An arginine, set in a loop just ahead of an isoleucine, a tyrosine and a phenylalanine, gave this site its character: a positive charge beside a run of largely nonpolar side chains. The target was a Legionellales protein containing the N-terminal domain of the type-F conjugative transfer system protein TraW, and the binder was a 63-residue minibinder. Every structure and binding outcome described here was computed rather than measured.

Target sequence: MKRTNKRFLALILGLAFLLEPVSHAKNIGQYGQTFPVREEDIRKVIMNKLNALQQSGDLEHVQRDLEQKAARQAMRPHPLALSTTRTPKTFRISPAVTVSHDIWTPDGYLIAKAGTRINPFERVHFLKTLIFFNADDARQVAWVKNHYTDFKHVKFILTGGDVRVAAELFGRIYFDVNGIISSRLQLQHVPSIVSQVGLDWQIKEIGVNDE

Starting binder: DEEQLMLDAAIPAIFNFDDDPDKSPIPVYDPDNPNSAIFFLDTEEGKRRVRAAYLKFLKKILS

Modelled complex:
Amino acid sequence: MKRTNKRFLALILGLAFLLEPVSHAKNIGQYGQTFPVREEDIRKVIMNKLNALQQSGDLEHVQRDLEQKAARQAMRPHPLALSTTRTPKTFRISPAVTVSHDIWTPDGYLIAKAGTRINPFERVHFLKTLIFFNADDARQVAWVKNHYTDFKHVKFILTGGDVRVAAELFGRIYFDVNGIISSRLQLQHVPSIVSQVGLDWQIKEIGVNDE
Amino acid sequence: DEEQLMLDAAIPAIFNFDDDPDKSPIPVYDPDNPNSAIFFLDTEEGKRRVRAAYLKFLKKILS
């Protein structure tokens, strides 16, 4: 097979770098090794390996191994450095922003001028409750399971653990890869319960120190 | 910095998006439809999805 399976390559890339602040020198594809190169260079390396294995007749085994590694990495993303909540705490975060530069549509219409203040909660109501937790912590899993049995109005967001395992208990699972969402919400501990109150996000950090 | 400001205002849009896992701007696994799991092809695709959700949301609230 001369062409790389795009689905397989997408799994590898998606596992490694899903966040906007990720550097342009990406660590991709080599499980446990670093590729300190541009995406173009990584593609060349992969293609050279595939061509060599095609000549040896081992390409099918290598492809299966890569798919299995990518699937394992997709199902257990790198855990966040959020501590378990020990002392309960509730606080508010405003989602309001002031636009720093003019924002245009791709076809050239101005959406917002620099200096425009935007609070999304002035115009829309957020009806879901976000629950951030570490599924590798049995105390957190037990707490979430015992307090959220109706999943219709909740979104479960892992900060650690196996996504498939958590999905068996909770259904649809999100993962906050590299903590980009939790950092903007200023979460420091999990479990954290996030909902709209008035024009703010309310964050409740839930203590799960009980034995 | 503008991307960080866009993200702060976009969190409602990221999680209020149609509940379609094929349109999610962040990784999602749906056990009822595991073949539709969404993985970003690269960080640039992730950025495009977040920006698209944000621009759609801004059009809705500023129009």
């Amino acid at each position: 097979m001369k062409r790389t399976n795009k689905r397989f390559l997408a799994l590898i890339l998606g596992l490694a770098f899903l966040l906007e602040p990720v550097s342009h020198a990406k660590n991709i594809g080599q499980y446990g090794q670093t590729f300190p190169v541009r995406e173009e260079d990584i593609r060349k390396v992969i293609m050279n390996k595939l061509n060599a294995l095609q000549q040896s007749g081992d390409l099918e085994h290598v492809q299966r191994d890569l798919e299995q590694k990518a699937a394992r990495q997709a199902m257990r993303p790198h855990p966040l450095a959020l501590s378990t909540t020990r002392t309960p705490k509730t606080f508010r975060i405003s989602p309001a922003v002031t636009v720093s530069h003019d924002i245009w549509t791709p076809d050239g219409y101005l959406i917002a001028k620099a200096g425009t203040r935007i609070n999304p909660f002035e115009r829309v109501h957020f009806l879901k409750t976000l629950i951030f937790f570490n599924a590798d912590d049995a105390r957190q899993v037990a707490w979430v399971k015992n307090h959220y049995t109706d999943f219709k109005h909740v979104k479960f967001i892992l900060t650690g653990g196996d996504v498939r395992v958590a999905a068996e208990l909770f259904g649809r699972i999100y993962f906050d890869v590299n903590g980009i969402i939790s950092s903007r919400l200023q979460l420091q501990h999990v479990p954290s319960i996030v909902s709209q109150v008035g024009l703010d996000w309310q964050i409740k950090e839930i203590g799960v120190n009980d034995e | 910095d503008e991307e960080q400001l866009m993200l702060d205002a976009a969190i409602p849009a990221i999680f209020n998006f149609d509940d379609d896992p094929d349109k999610s701007p962040i990784p999602v696994y749906d056990p009822d439809n595991p073949n539709s799991a969404i993985f970003f092809l690269d960080t640039e695709e992730g950025k495009r999805r977040v920006r698209a959700a944000y621009l759609k949301f801004l059009k809705k609230i500023l129009s």

The binder's first helix lay against target residues including F126, I181 and W201, its long loop followed R172 to V177, and its second helix covered I111 and I118. Each design was compared with the reference, meaning the best design up to that point, initially the starting binder.

The first design carried P21D in the binder's loop, and predicted affinity was about the same. Proline and aspartate alike only brushed target R172, so the new charge apparently found no firm partner. Binder I38 picked up a contact with target A74, but the reference stayed as it was.

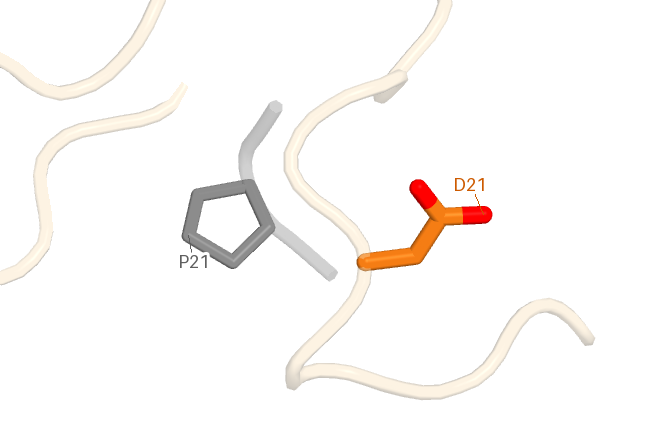
The P21D change, with the old binder laid onto the new pose, the old side chain gray and the new one orange; target residues, blue in close-ups, are too distant to be drawn here. Each close-up shows one of several predicted models, with close polar atoms joined by dashes; the text counts only contacts that most of the models share.

Two changes in the first helix, D8L and I14A, together produced a predicted gain. D8 had formed a salt bridge with target R184, whereas L8 lay loosely near P95, V97 and R184. I14 had grazed target I181, and A14 made no lasting contact. The binder shifted, letting its N16 hydrogen-bond to the target backbone at H125 and L127 and its I26 rest on target I181, while contacts with target H101, P120 and L185 lapsed. The benefit may have come from this repositioning, and neither change can be credited alone. This design became the reference.

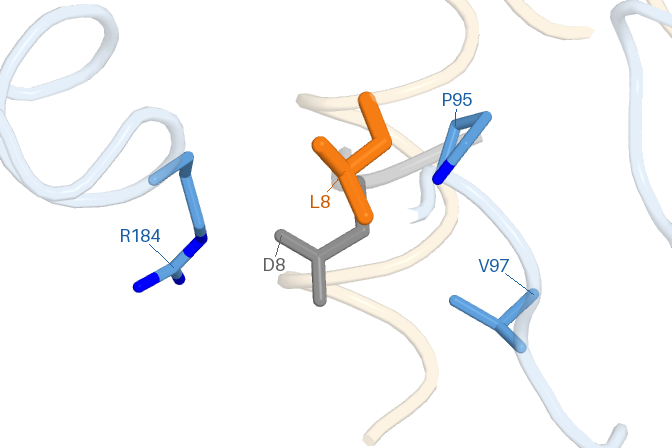
The D8L change beside target P95, V97 and R184.

F40A, in the loop, made little difference to the prediction and was not kept. The ring had only skimmed target A74 and V177, and alanine had no stable partner. In the shifted pose, binder D19 gained a salt bridge with target R172 while binder F57 left target V124. The ring seemed dispensable here.

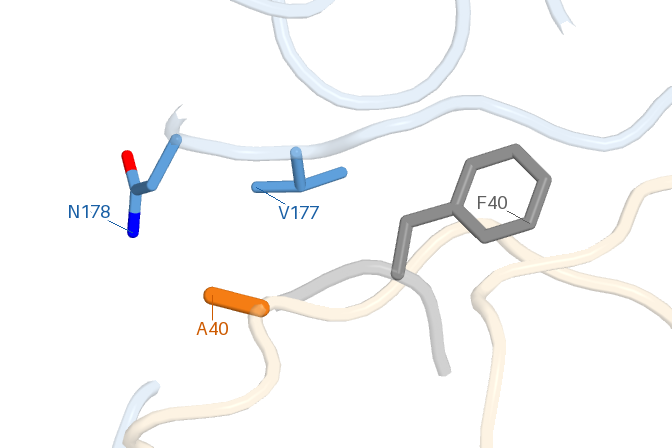
The F40A change near target V177 and N178, with the old binder laid onto the new pose.

The loop change D19A was disfavored by the calculation. Aspartate had provided a salt bridge to target K155 and a backbone hydrogen bond to R172, whereas alanine kept only a faint contact with R172. Losing an acid beside these basic residues probably outweighed a new contact between binder L62 and target I118.

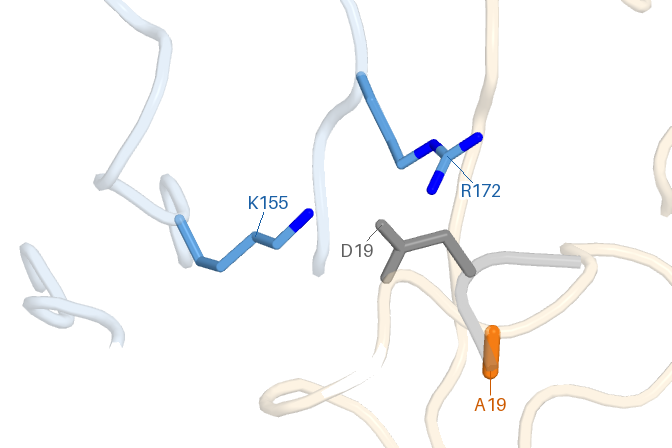
The D19A change with target K155 and R172.

Combining I26M and D30Y in the loop brought a large predicted loss. In the reference, I26 had nestled against target Y174 and I181, and D30 had paired its charge with R172. The new design could not be placed reliably on the target. Tyrosine cannot supply that salt bridge, and methionine is more flexible than isoleucine, so either change or both could have been responsible.

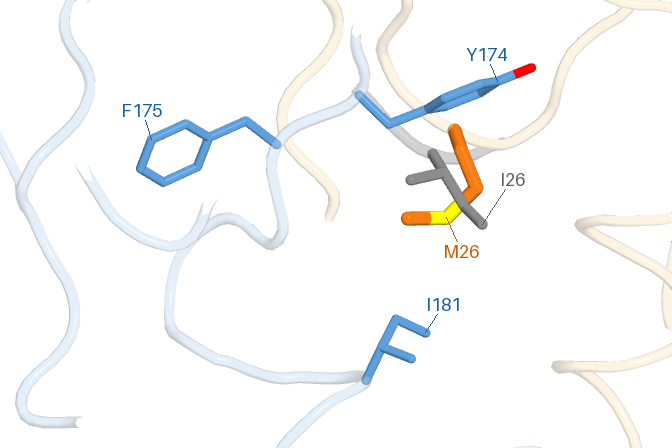
The I26M change with target Y174, F175 and I181.

With E2H in the first helix and Y29D in the loop, predicted affinity was far lower. E2 had scarcely reached target S100. Y29, by contrast, had lain against target M75, V163, R164 and A167 while its backbone hydrogen-bonded to that of I173. No dependable binding arrangement emerged. Putting a short, charged side chain in a largely nonpolar niche was the likelier cause, though the changes were not tested separately.

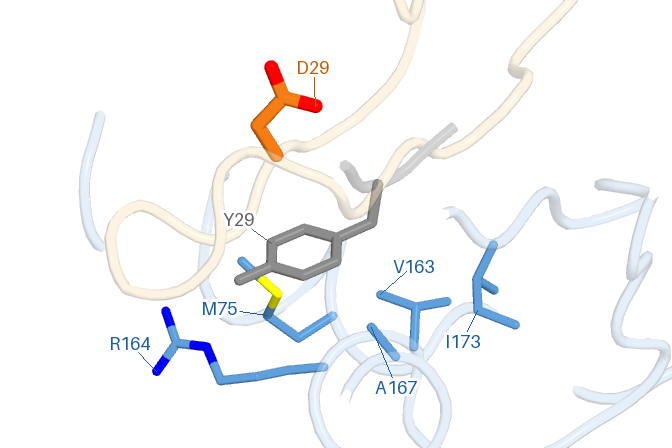
The Y29D change, laid onto the reference pose, with target M75, V163, R164, A167 and I173.

On its own, the loop change P27R was expected to hurt greatly. Proline had rested on target V177 and shared a main-chain hydrogen bond with F175; with arginine, the binder's position became uncertain. Proline's ring restricts the backbone and may have held the loop in shape for that bond, something a long, flexible side chain would do poorly.

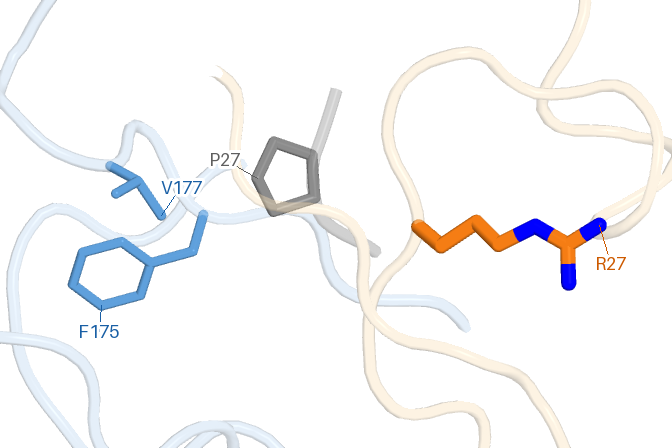
The P27R change, laid onto the reference pose, with target F175 and V177.

The predicted effect of I26L with V28M, both in the loop, was negative. L26 still met target Y174 and I181, and M28 still met R172 and Y174, as their predecessors had. The binder moved, however, and its P21 and D30 no longer pressed against target R172. Both changes removed branching next to the backbone, which favors an extended chain, so shape may have mattered as well as hydrophobicity. Their separate shares remained unknown.

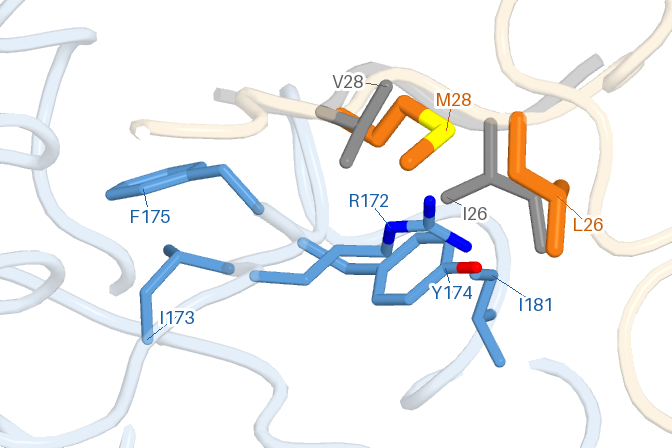
The V28M and I26L changes with target R172, I173, Y174, F175 and I181.

A design pairing the loop changes Y29E and F40M was strongly disfavored by the calculation. It gave no trustworthy model of the complex. F40 had been marginal and had tolerated alanine, which pointed toward Y29E as the cause. Although longer than aspartate, glutamate still offered a charge where tyrosine had spread a broad ring against target M75, V163 and A167.

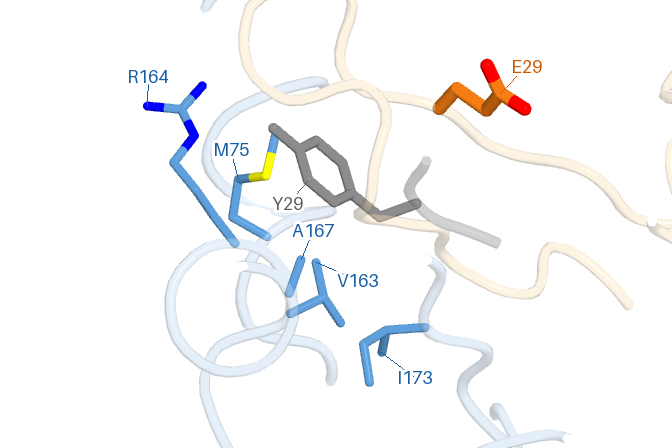
The Y29E change, laid onto the reference pose, among target M75, V163, R164, A167 and I173.

L5V in the first helix, together with Y29Q in the loop, led to a large predicted loss. L5 had leaned on target V97, and what either replacement touched was unclear because the pose was unresolved. Glutamine is neutral, so the missing ring offered a better common explanation for the Y29 designs than negative charge did. Each carried a second change, however, so this remained an inference.

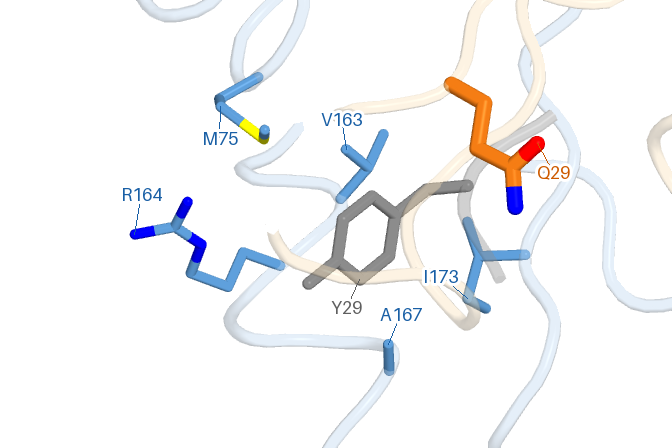
The Y29Q change, laid onto the reference pose, beside target M75, V163, R164, A167 and I173.

V28G lowered predicted affinity. This loop valine had sat against target R172 and Y174, while glycine made only glancing contact with them and with I173. As the binder shifted, its D19 and P27 lost their backbone hydrogen bonds to target R172 and F175, respectively, and its I26 parted from target I181. Valine probably steadied the surrounding loop as well as supplying surface of its own.

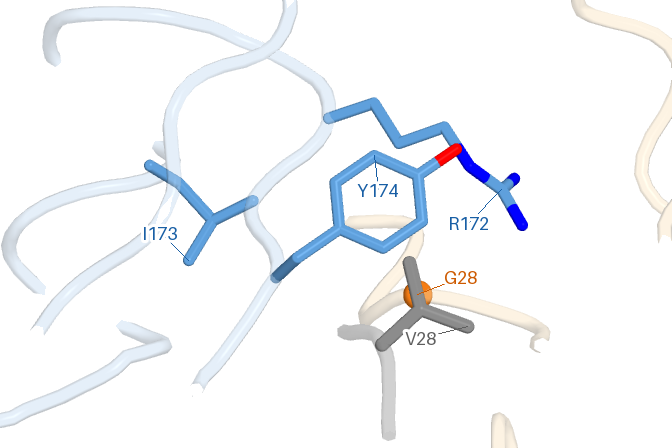
The V28G change with target R172, I173 and Y174.

For P27E, the predicted effect was strongly negative. The binder had no well-defined placement in which to judge the former contacts with target F175 and V177. Since arginine and glutamate fared alike despite opposite charges, the likely problem was the loss of proline's compact, rigid ring, or the presence of any charge at this point in the loop.

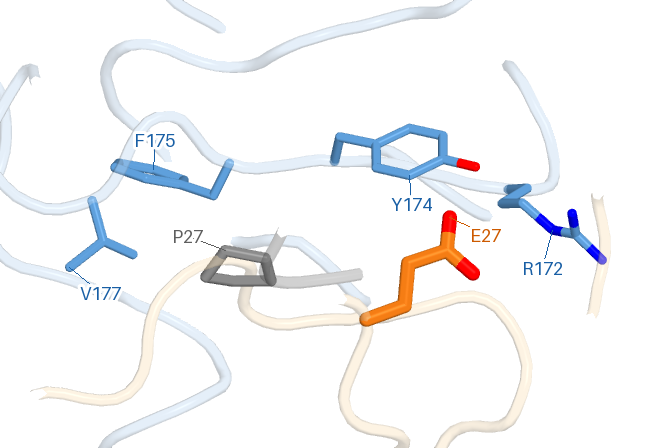
The P27E change, laid onto the reference pose, with target R172, Y174, F175 and V177.

Predicted affinity fell steeply when the loop carried S24N and F40G. Both original residues had been peripheral, S24 near target Y174 and F40 near A74 and V177, yet the new complex could not be modelled with confidence. The contacts did not explain this. Given that F40A had been tolerated, glycine may have loosened the loop, or asparagine may have altered its shape.

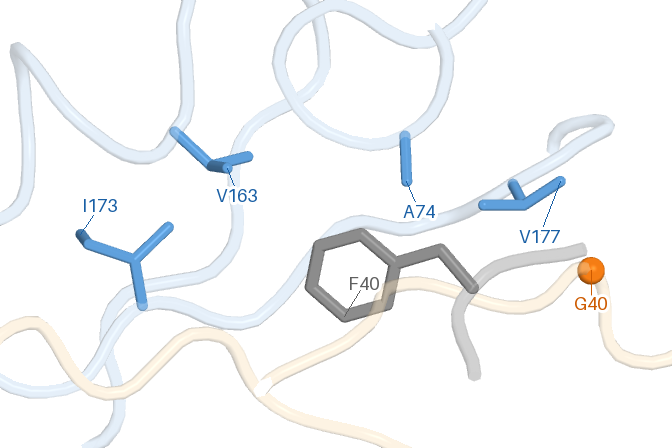
The F40G change, laid onto the reference pose, with target A74, V163, I173 and V177.

L8F and N16Y, both in the first helix, were together expected to help. Where leucine had made only light contact, F8 settled against target V97 and I118. Y16 gave up asparagine's hydrogen bonds to the target backbone at H125 and L127, but kept F126 and added V124. The binder moved so that its I11 reached target L185 and its K60 reached V124, while its L5 left V97. The larger rings plausibly covered this nonpolar surface better, although their contributions could not be separated. Both were carried into the new reference.

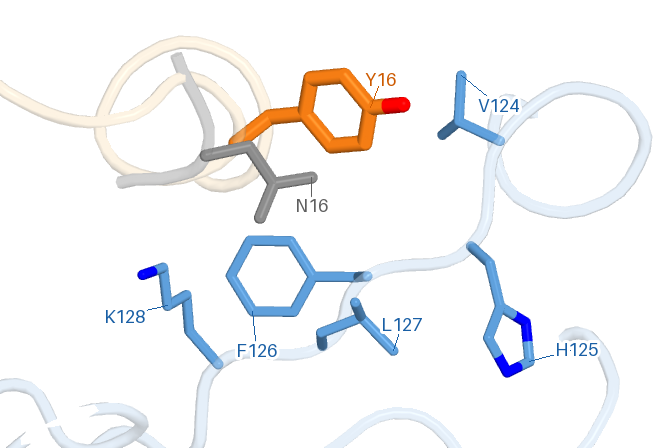
The N16Y change with target V124, H125, F126, L127 and K128.

P12Y, in the same helix, yielded a predicted gain. Proline had contacted target W201, whereas tyrosine lay on V124. In the adjusted pose, binder Q4, L7 and F8 gained contacts with target V97, I181 and F121, respectively; binder I11 lost L185 and W201, and binder F15 lost I157. Tyrosine added aromatic surface and restored a backbone amide hydrogen, either of which may have helped seat the helix. The change was kept.

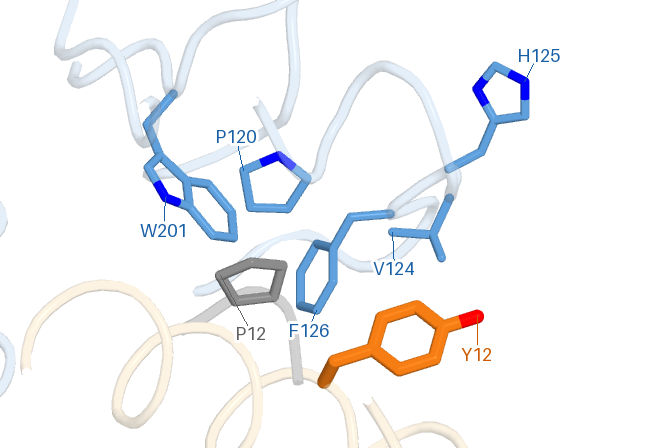
The P12Y change with target P120, V124, H125, F126 and W201.

That design was the best overall. It differed from the start by D8F, P12Y, I14A and N16Y, and its predicted affinity was far higher.

Final binder: DEEQLMLFAAIYAAFYFDDDPDKSPIPVYDPDNPNSAIFFLDTEEGKRRVRAAYLKFLKKILS

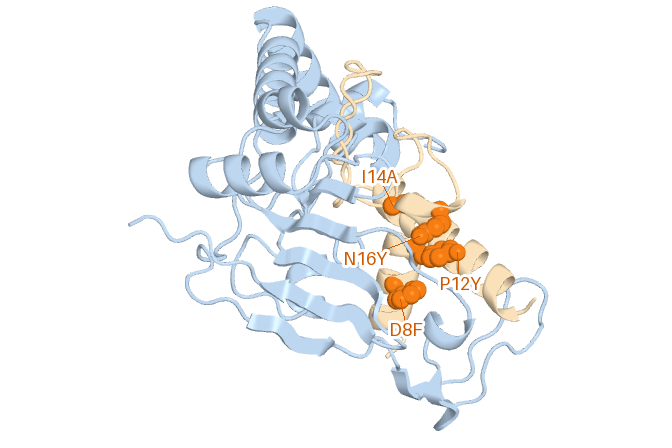
The whole final complex, with the target pale blue, the binder pale orange and the side chains that differ from the start as orange spheres.

Against this target, the predictions favored an aromatic face on the binder's first helix. In the confidently modelled final complex, binder F8 lay among target P95, P120, F121, V124 and W201, and Y12 covered V124. Binder F15, never varied, met target F126, L130, K155 and Y174, while Y16 rested on F126 and hydrogen-bonded to the backbone at L127 and K128. Tyrosine was preferred to proline at position 12, and alanine sufficed at 14. The second helix, also untested, supplied nonpolar contacts around target I111 and V124.

In the binder's loop, the predictions favored branched, nonpolar I26 and V28 against target Y174, proline at 27 beside F175 and V177, and tyrosine at 29 against M75, V163 and A167. They also favored acids at 19 and 30 near target R172, with the evidence for positions 26, 29 and 30 coming only from paired changes. P21D and F40A were tolerated. The things to avoid, by these calculations, were charged residues at 27, acidic or amide side chains at 29, removal of either acid, and glycine at 28 or possibly at 40.